# Substitutions in a minibinder against a Mut7-C RNAse domain-containing protein

The target was a Mut7-C RNAse domain-containing protein from unclassified Candidatus Omnitrophota.

Target sequence: MKFLATAELGRLCKWLRILGYDCEYCAAPVEESLTSLKIRSLQEDRVVLTRNVRFGKRSGYKVVRVESDFVEDQLRGVLEDLKLKIDEDAMFTRCTLCNLVLEHIDKEDAEGKVPQFVYETSADFVKCAKCGRIYWHGSHWGNVKEYIDGIRS

Starting binder sequence: NEEGLTPEERFERLFRYFEEQERSGAMNDIIYAEFAFHELAQAYMELSPEYQQRVEDRLRRFFERLRQ

All structures and outcomes described here were predicted by computation, and none was measured.

## F35Y/Q42H

Under F35Y/Q42H, interaction with the target was predicted to be favoured over the starting design. On binder helix 2, Tyr35 kept the packing of Phe35 against target Ile18 and added packing and a hydrogen bond with target Lys14. Like Gln42, His42 lay against target Arg133 and bonded to the Ile134 backbone, but it also hydrogen-bonded to Arg133. Either new bond could have contributed. This mutant became the template, the best design so far and the basis for further substitutions.

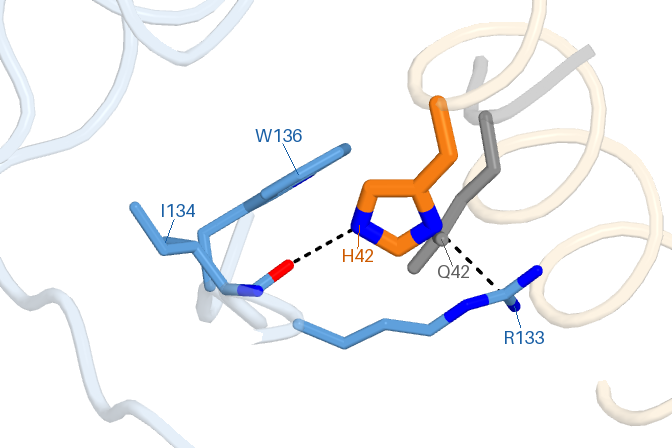
Q42H beside target Arg133, Ile134 and Trp136, with the old side chain in gray, the new one in orange and target residues in blue. Throughout, dashed lines are the polar contacts of just the one model drawn; the text follows the consensus of the predictions, so the two can differ.

## R67L

What R67L produced was essentially unaltered predicted binding. In the binder's terminal loop, leucine rested against target His140 as arginine had, suggesting that this contact needed no positive charge. Binder Glu34 lost its contacts with His140, and binder Tyr35 its packing against target Lys14, without evident cost. The template was retained.

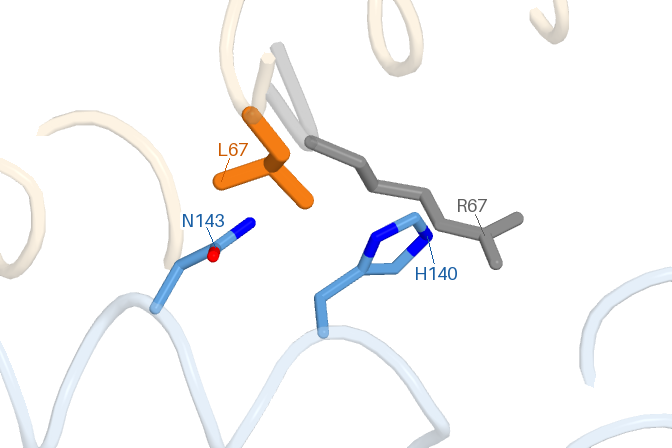
R67L beside target His140 and Asn143.

## I31P/H38Q

The computed outcome of I31P/H38Q for engagement of the target was no appreciable change. Near the start of binder helix 2, Pro31 still met target Trp15 but exchanged Ile18 and Val144 for Ile86 and Met91. Binder Gln38 reproduced the histidine's packing against target Phe92, Tyr135 and Trp136 and its hydrogen bond to the Trp136 backbone, so an amide apparently could stand in for the ring. The binder shifted, and its Asp29 gained a salt bridge to target Arg76. Neither substitution was kept.

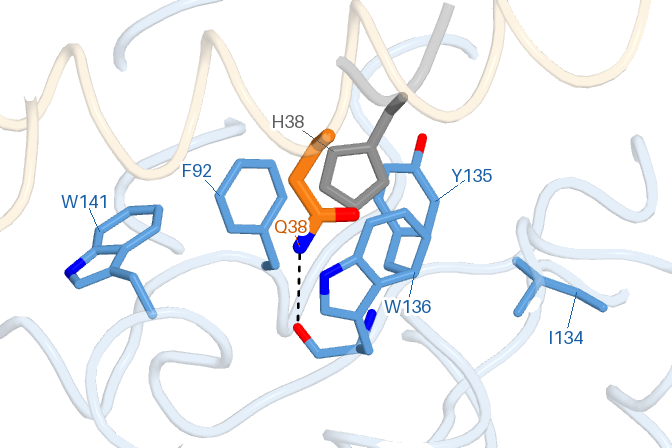
H38Q among target Phe92, Tyr135 and Trp136.

## A41L/L59F

With A41L/L59F, interaction was predicted to be disfavoured. In the template, Ala41 on helix 2 sat against target Pro115 and Trp136, and Leu59 on helix 3 against target Phe117. The mutant could not be placed reliably on the target and was set aside. Both substitutions added bulk, making crowding a plausible cause, although their effects could not be separated.

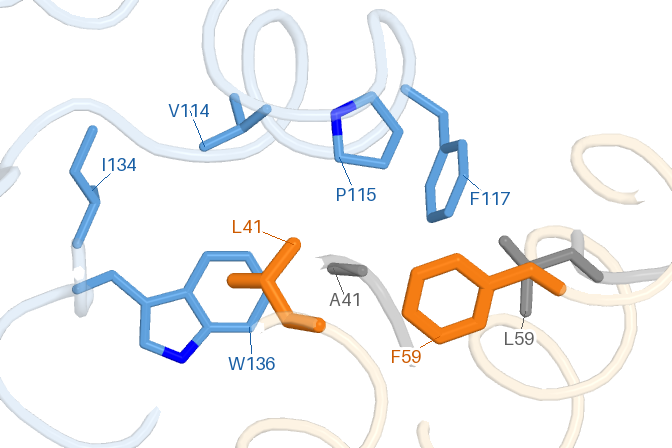
A41L/L59F near target Pro115, Phe117 and Trp136.

## H38P/H42W

H38P/H42W produced about the same modelled binding as the template. Binder Pro38 touched only target Trp136, giving up Phe92, Tyr135 and the backbone hydrogen bond. One helical turn along, binder Trp42 lost the bond to target Arg133 but kept that to the Ile134 backbone, and spread across Leu97, Arg133, Ile134 and Tyr135. The broad indole may have offset the losses, though the binder also moved. The pair was not adopted.

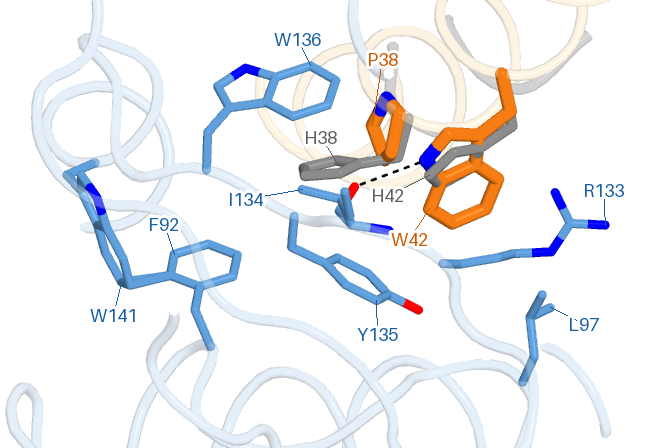
H38P/H42W with target Phe92, Leu97, Arg133, Tyr135 and Trp136.

## Y44V

The predicted outcome of Y44V for target engagement was a loss. Valine on binder helix 2 still touched target Pro115, but hydrogen bonds from binder Glu34 to target His140 and from binder Tyr35 to target Lys14 disappeared. An aromatic ring may cover proline better than a short, branched side chain, which also suits a helix less well. Tyr44 was retained.

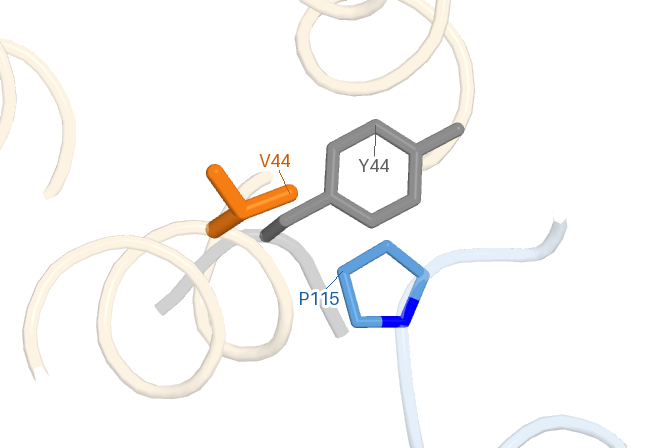
Y44V beside target Pro115.

## E34T/M45V

Under E34T/M45V, the modelled interaction was disfavoured. On binder helix 2, Glu34 had contacted target Phe92, His140 and Trp141, hydrogen-bonding to the latter two, whereas Thr34 reached only Phe92. Binder Val45 kept target Lys113 and Val114 but lost the methionine's contact with Pro115. Shorter reach at either position could account for the decline, and the template stood.

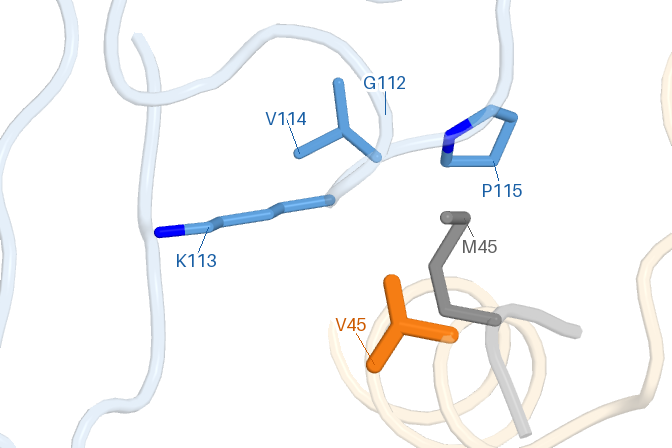
M45V beside target Lys113, Val114 and Pro115.

## E34Q

What E34Q produced was tighter predicted binding. Binder Gln34 remained against target Phe92 and Trp141, touched His137, and traded the glutamate's hydrogen bonds with His140 and Trp141 for bonds to the backbone of Trp136 and Gly138. An amide can donate hydrogen bonds as well as accept them, which probably suited this target loop better than a carboxylate. Binder Ile31 also gained contact with target Phe92. The mutant became the template.

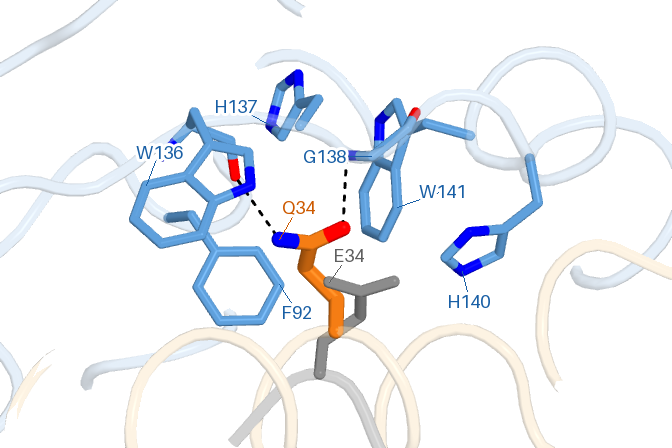
E34Q with target Phe92, Trp136, Gly138, His140 and Trp141.

## M45R/E56R

The computed outcome of M45R/E56R was a large loss of engagement. Binder Met45 had lain along target Lys113, Val114 and Pro115, while Glu56 on binder helix 3 touched target Phe117. No dependable bound arrangement emerged for the mutant, which was discarded. Placing a positive charge in the methionine's site, next to a lysine, may have been costly, but E56R could also have contributed.

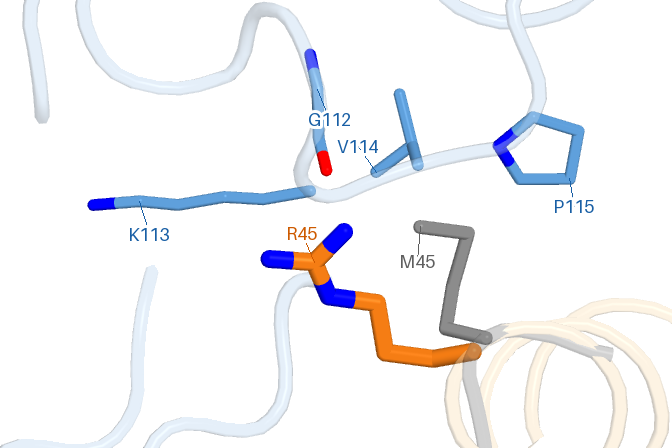
M45R drawn on the template's pose, beside target Lys113, Val114 and Pro115.

## I30P/H42N

Under I30P/H42N, interaction was predicted to be strongly disfavoured. At the start of binder helix 2, Pro30 kept target Val144 and exchanged His140 for Tyr147. Binder Asn42 still touched target Arg133 but lost Tyr135 and the hydrogen bond to the Ile134 backbone. Glutamine, histidine and tryptophan had all made that bond, so asparagine may have been too short, although it was not tested alone. Neither substitution was kept.

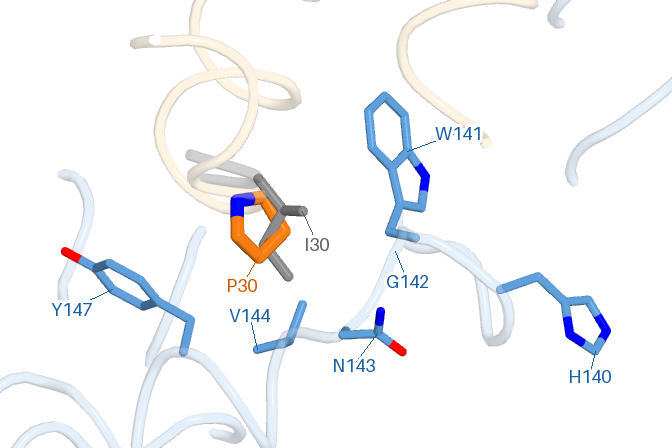
I30P near target His140, Val144 and Tyr147.

## R67M

R67M produced weaker modelled binding. In this template, Arg67 of the terminal loop hydrogen-bonded to target Ser139, whereas methionine settled against target Trp141, Val144 and Lys145. The binder shifted, its Ile31 leaving target Phe92 and gaining Leu19, and its Glu56 leaving target Phe117. The new packing may thus have come at the expense of the fit elsewhere. Arg67 was retained.

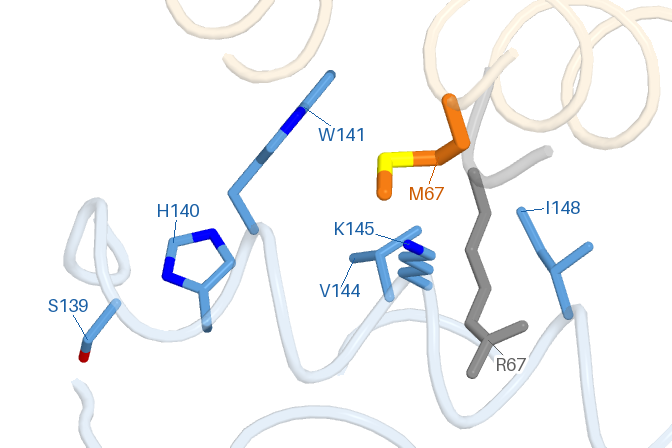
R67M with target Ser139, Trp141, Val144 and Lys145.

## E39I/A41L

For E39I/A41L, the predicted outcome was a large loss of engagement. The mutant yielded no credible complex and was dropped. On binder helix 2, isoleucine removed the charge with which Glu39 had formed a salt bridge to target Arg133, while leucine again enlarged the side chain facing target Pro115 and Trp136. Lost charge pairing, crowding or both may have been responsible.

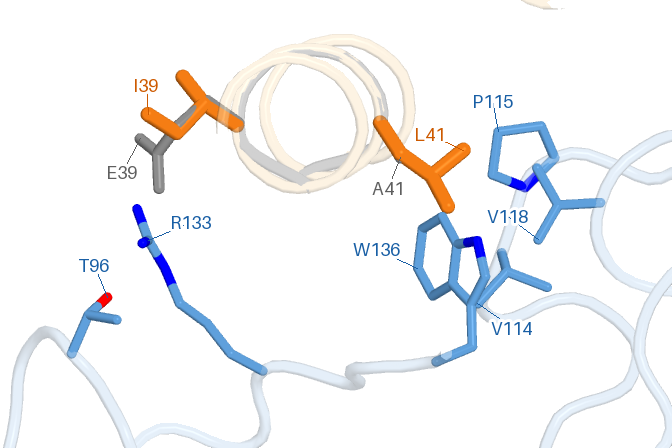
E39I/A41L drawn on the template's pose, near target Pro115, Arg133 and Trp136.

## E56N/R67K

With E56N/R67K, the computed interaction was disfavoured. Asn56 on binder helix 3 lost target Phe117 and found no stable partner. Binder Lys67 touched target His140 but lacked the arginine's hydrogen bond to Ser139, so conserving the charge did not conserve the contact. Binder Asp29 also approached target Glu72, a potentially repulsive pairing. The template was unchanged.

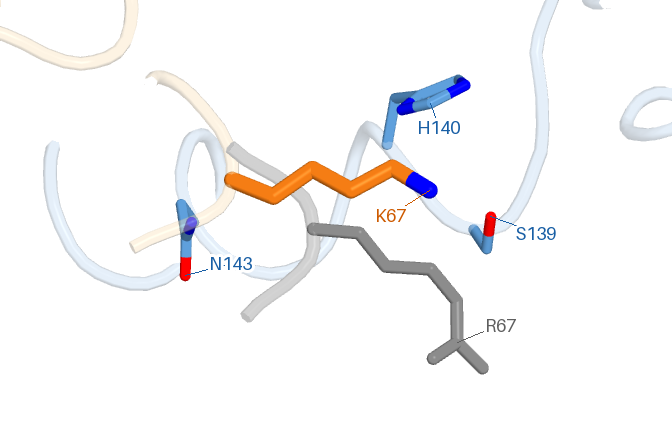
R67K beside target Ser139, His140 and Asn143.

## A41V/H42Q

What A41V/H42Q produced was weaker predicted binding. Binder Val41 still met target Pro115 and Trp136, and binder Gln42 kept target Arg133 and the Ile134 backbone bond but lost Tyr135. Nearby, binder His38 lost its bond to the target Trp136 backbone. Valine may have nudged helix 2 away from this surface, though the return to glutamine could also have mattered. The pair was not carried forward.

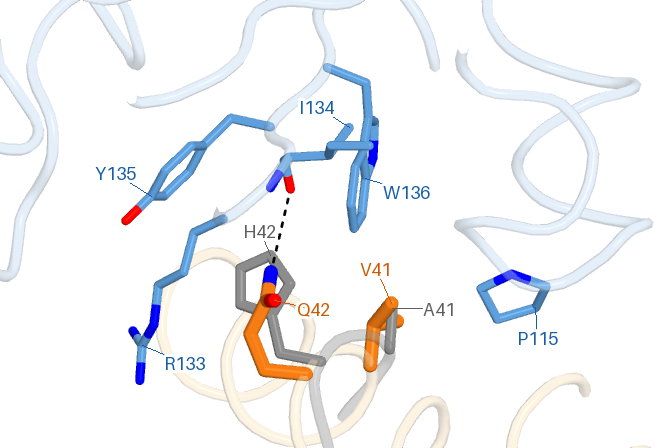
A41V/H42Q with target Pro115, Arg133, Ile134, Tyr135 and Trp136.

## F37R/E56K

The predicted outcome of F37R/E56K for engagement of the target was a large improvement. Phe37 on binder helix 2 had rested against target His140, and Glu56 on helix 3 against target Phe117. Their replacements only grazed the target, Arg37 at Trp136 and Lys56 at Phe117, so direct contacts did not explain the gain. Both substitutions made the binder more positive, and a longer-range electrostatic effect was possible. The mutant became the template.

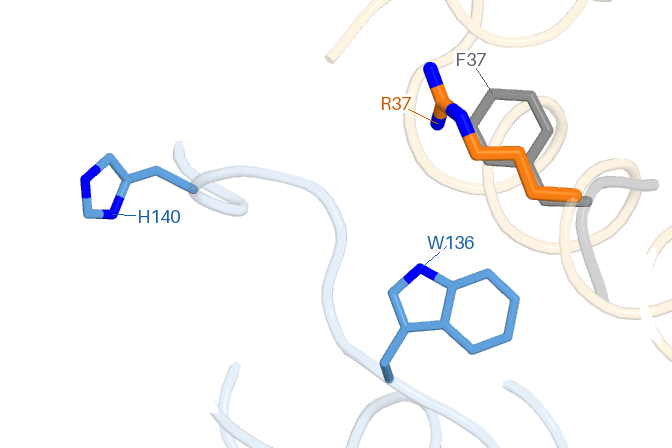
F37R beside target Trp136 and His140.

## I30P

Under I30P, the modelled interaction was essentially unaffected. Binder Pro30 lay against target Trp141 just as isoleucine had, consistent with the usual tolerance for proline in the first turn of a helix. This pointed towards Asn42 as the liability in I30P/H42N, although the template had since changed. Ile30 was retained.

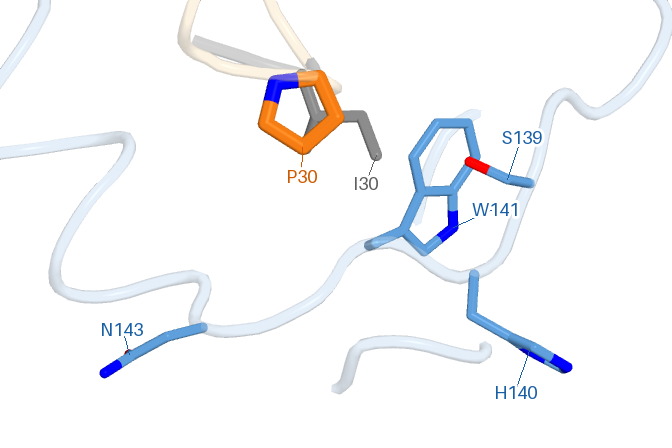
I30P beside target Ser139, His140, Trp141 and Asn143.

## K56E

K56E produced much weaker predicted binding. Although Lys56 on binder helix 3 had only brushed target Phe117, restoring glutamate left the binder without a reliable placement. Lys56 therefore mattered in the presence of Arg37, and F37R alone could not deliver the earlier gain. So marginal a contact did not account for an effect of this size. Lys56 stayed in the template.

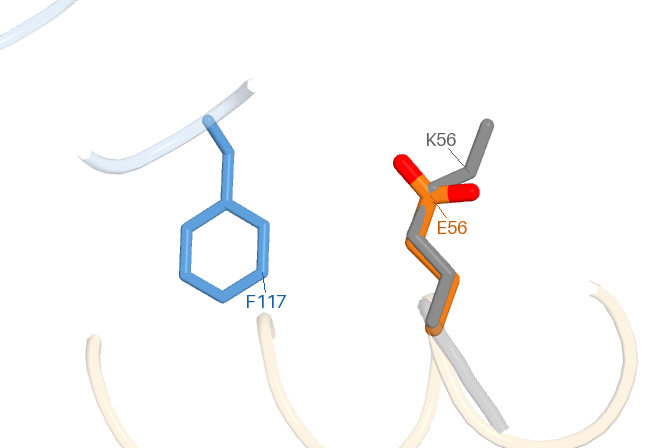
K56E drawn on the template's pose, beside target Phe117.

## D29N/H38Q

The computed outcome of D29N/H38Q was no real change in engagement. In the binder loop before helix 2, Asn29 replaced the aspartate's packing against target Tyr147 with hydrogen bonds to the backbone of Tyr147 and Asp149. Binder Gln38 lost target Phe92 but kept Tyr135, Trp136 and the backbone bond. Further contacts appeared, including one from binder Tyr32 to target Ile151, yet brought no net advantage, and the template stood.

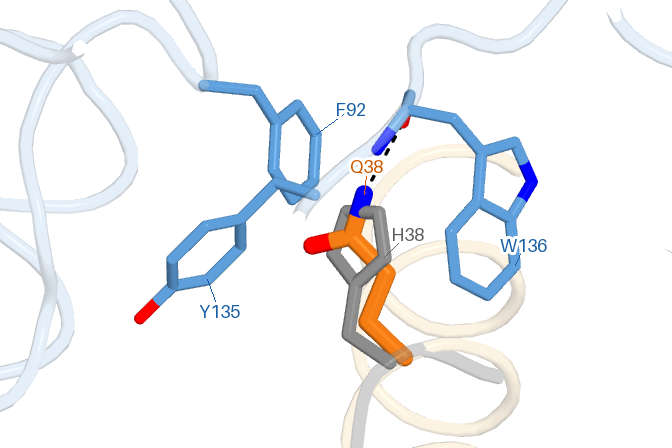
H38Q beside target Phe92, Tyr135 and Trp136.

## I31A/Q34H

Under I31A/Q34H, interaction was predicted to be strongly disfavoured. Binder Ile31 had touched target Met91, Phe92 and Tyr147, of which alanine reached only Met91. Binder His34 kept target Phe92 and the Trp136 backbone bond and added a bond to the Gly138 backbone, but lost Trp141. Binder Asp29 and Ile30 also lost their packing. Reduced hydrophobic contact was a plausible cause, though neither substitution was isolated. Neither was kept.

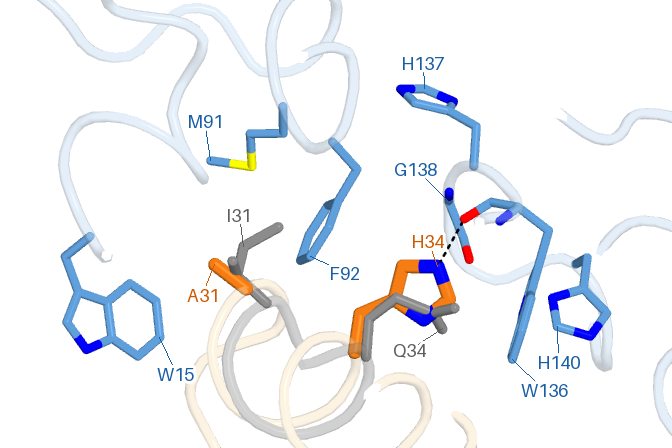
I31A/Q34H with target Met91, Phe92, Trp136 and Gly138.

## The combined design, E34Q/F35Y/F37R/Q42H/E56K

The best design overall carried F35Y/Q42H, E34Q and F37R/E56K. It was predicted to engage the target far better than the starting binder, through a confidently modelled interface.

Final binder sequence: NEEGLTPEERFERLFRYFEEQERSGAMNDIIYAQYARHELAHAYMELSPEYQQRVKDRLRRFFERLRQ

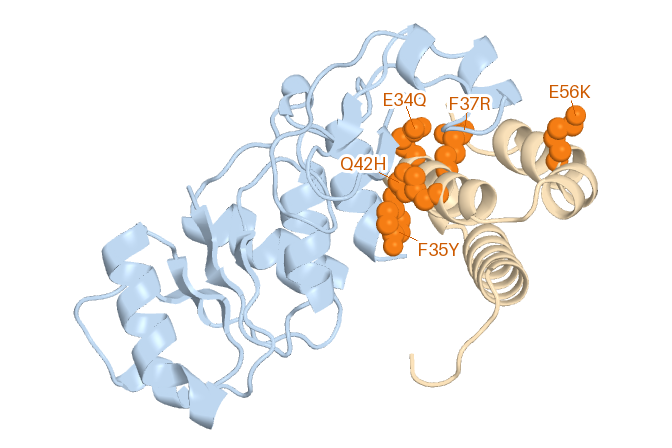
The final complex, with the target in pale blue, the binder in pale orange and side chains that differ from the start as orange spheres.

The predictions favoured a binder whose helix 2 combined packing with hydrogen bonds to the target backbone. Binder Gln34 and His38 bonded to target Trp136, and binder His42 to target Ile134. An amide was preferred to an acid at binder position 34, histidine or glutamine served at 38, and position 42 appeared to need enough length to reach the backbone. Alongside these, binder Tyr35 hydrogen-bonded to target Lys14, and binder Glu39 paired with target Arg133.

The favoured packing came from a substantial hydrophobic residue at binder position 31, facing target Met91 and Phe92, and from the binder's small Ala41, aromatic Tyr44 and long Met45 around target Pro115. Binder Leu59, Arg60 and Phe63 on helix 3 covered target Phe117. Binder Lys56, in combination with Arg37, was strongly favoured despite scant contact.

The clearest substitutions to avoid, each predicted to weaken binding on its own, were Y44V, R67M and, with Arg37 present, K56E. Paired substitutions argued less directly against enlarging binder Ala41, removing the charge of Glu39, replacing Met45, or shortening Ile31 to alanine or His42 to asparagine.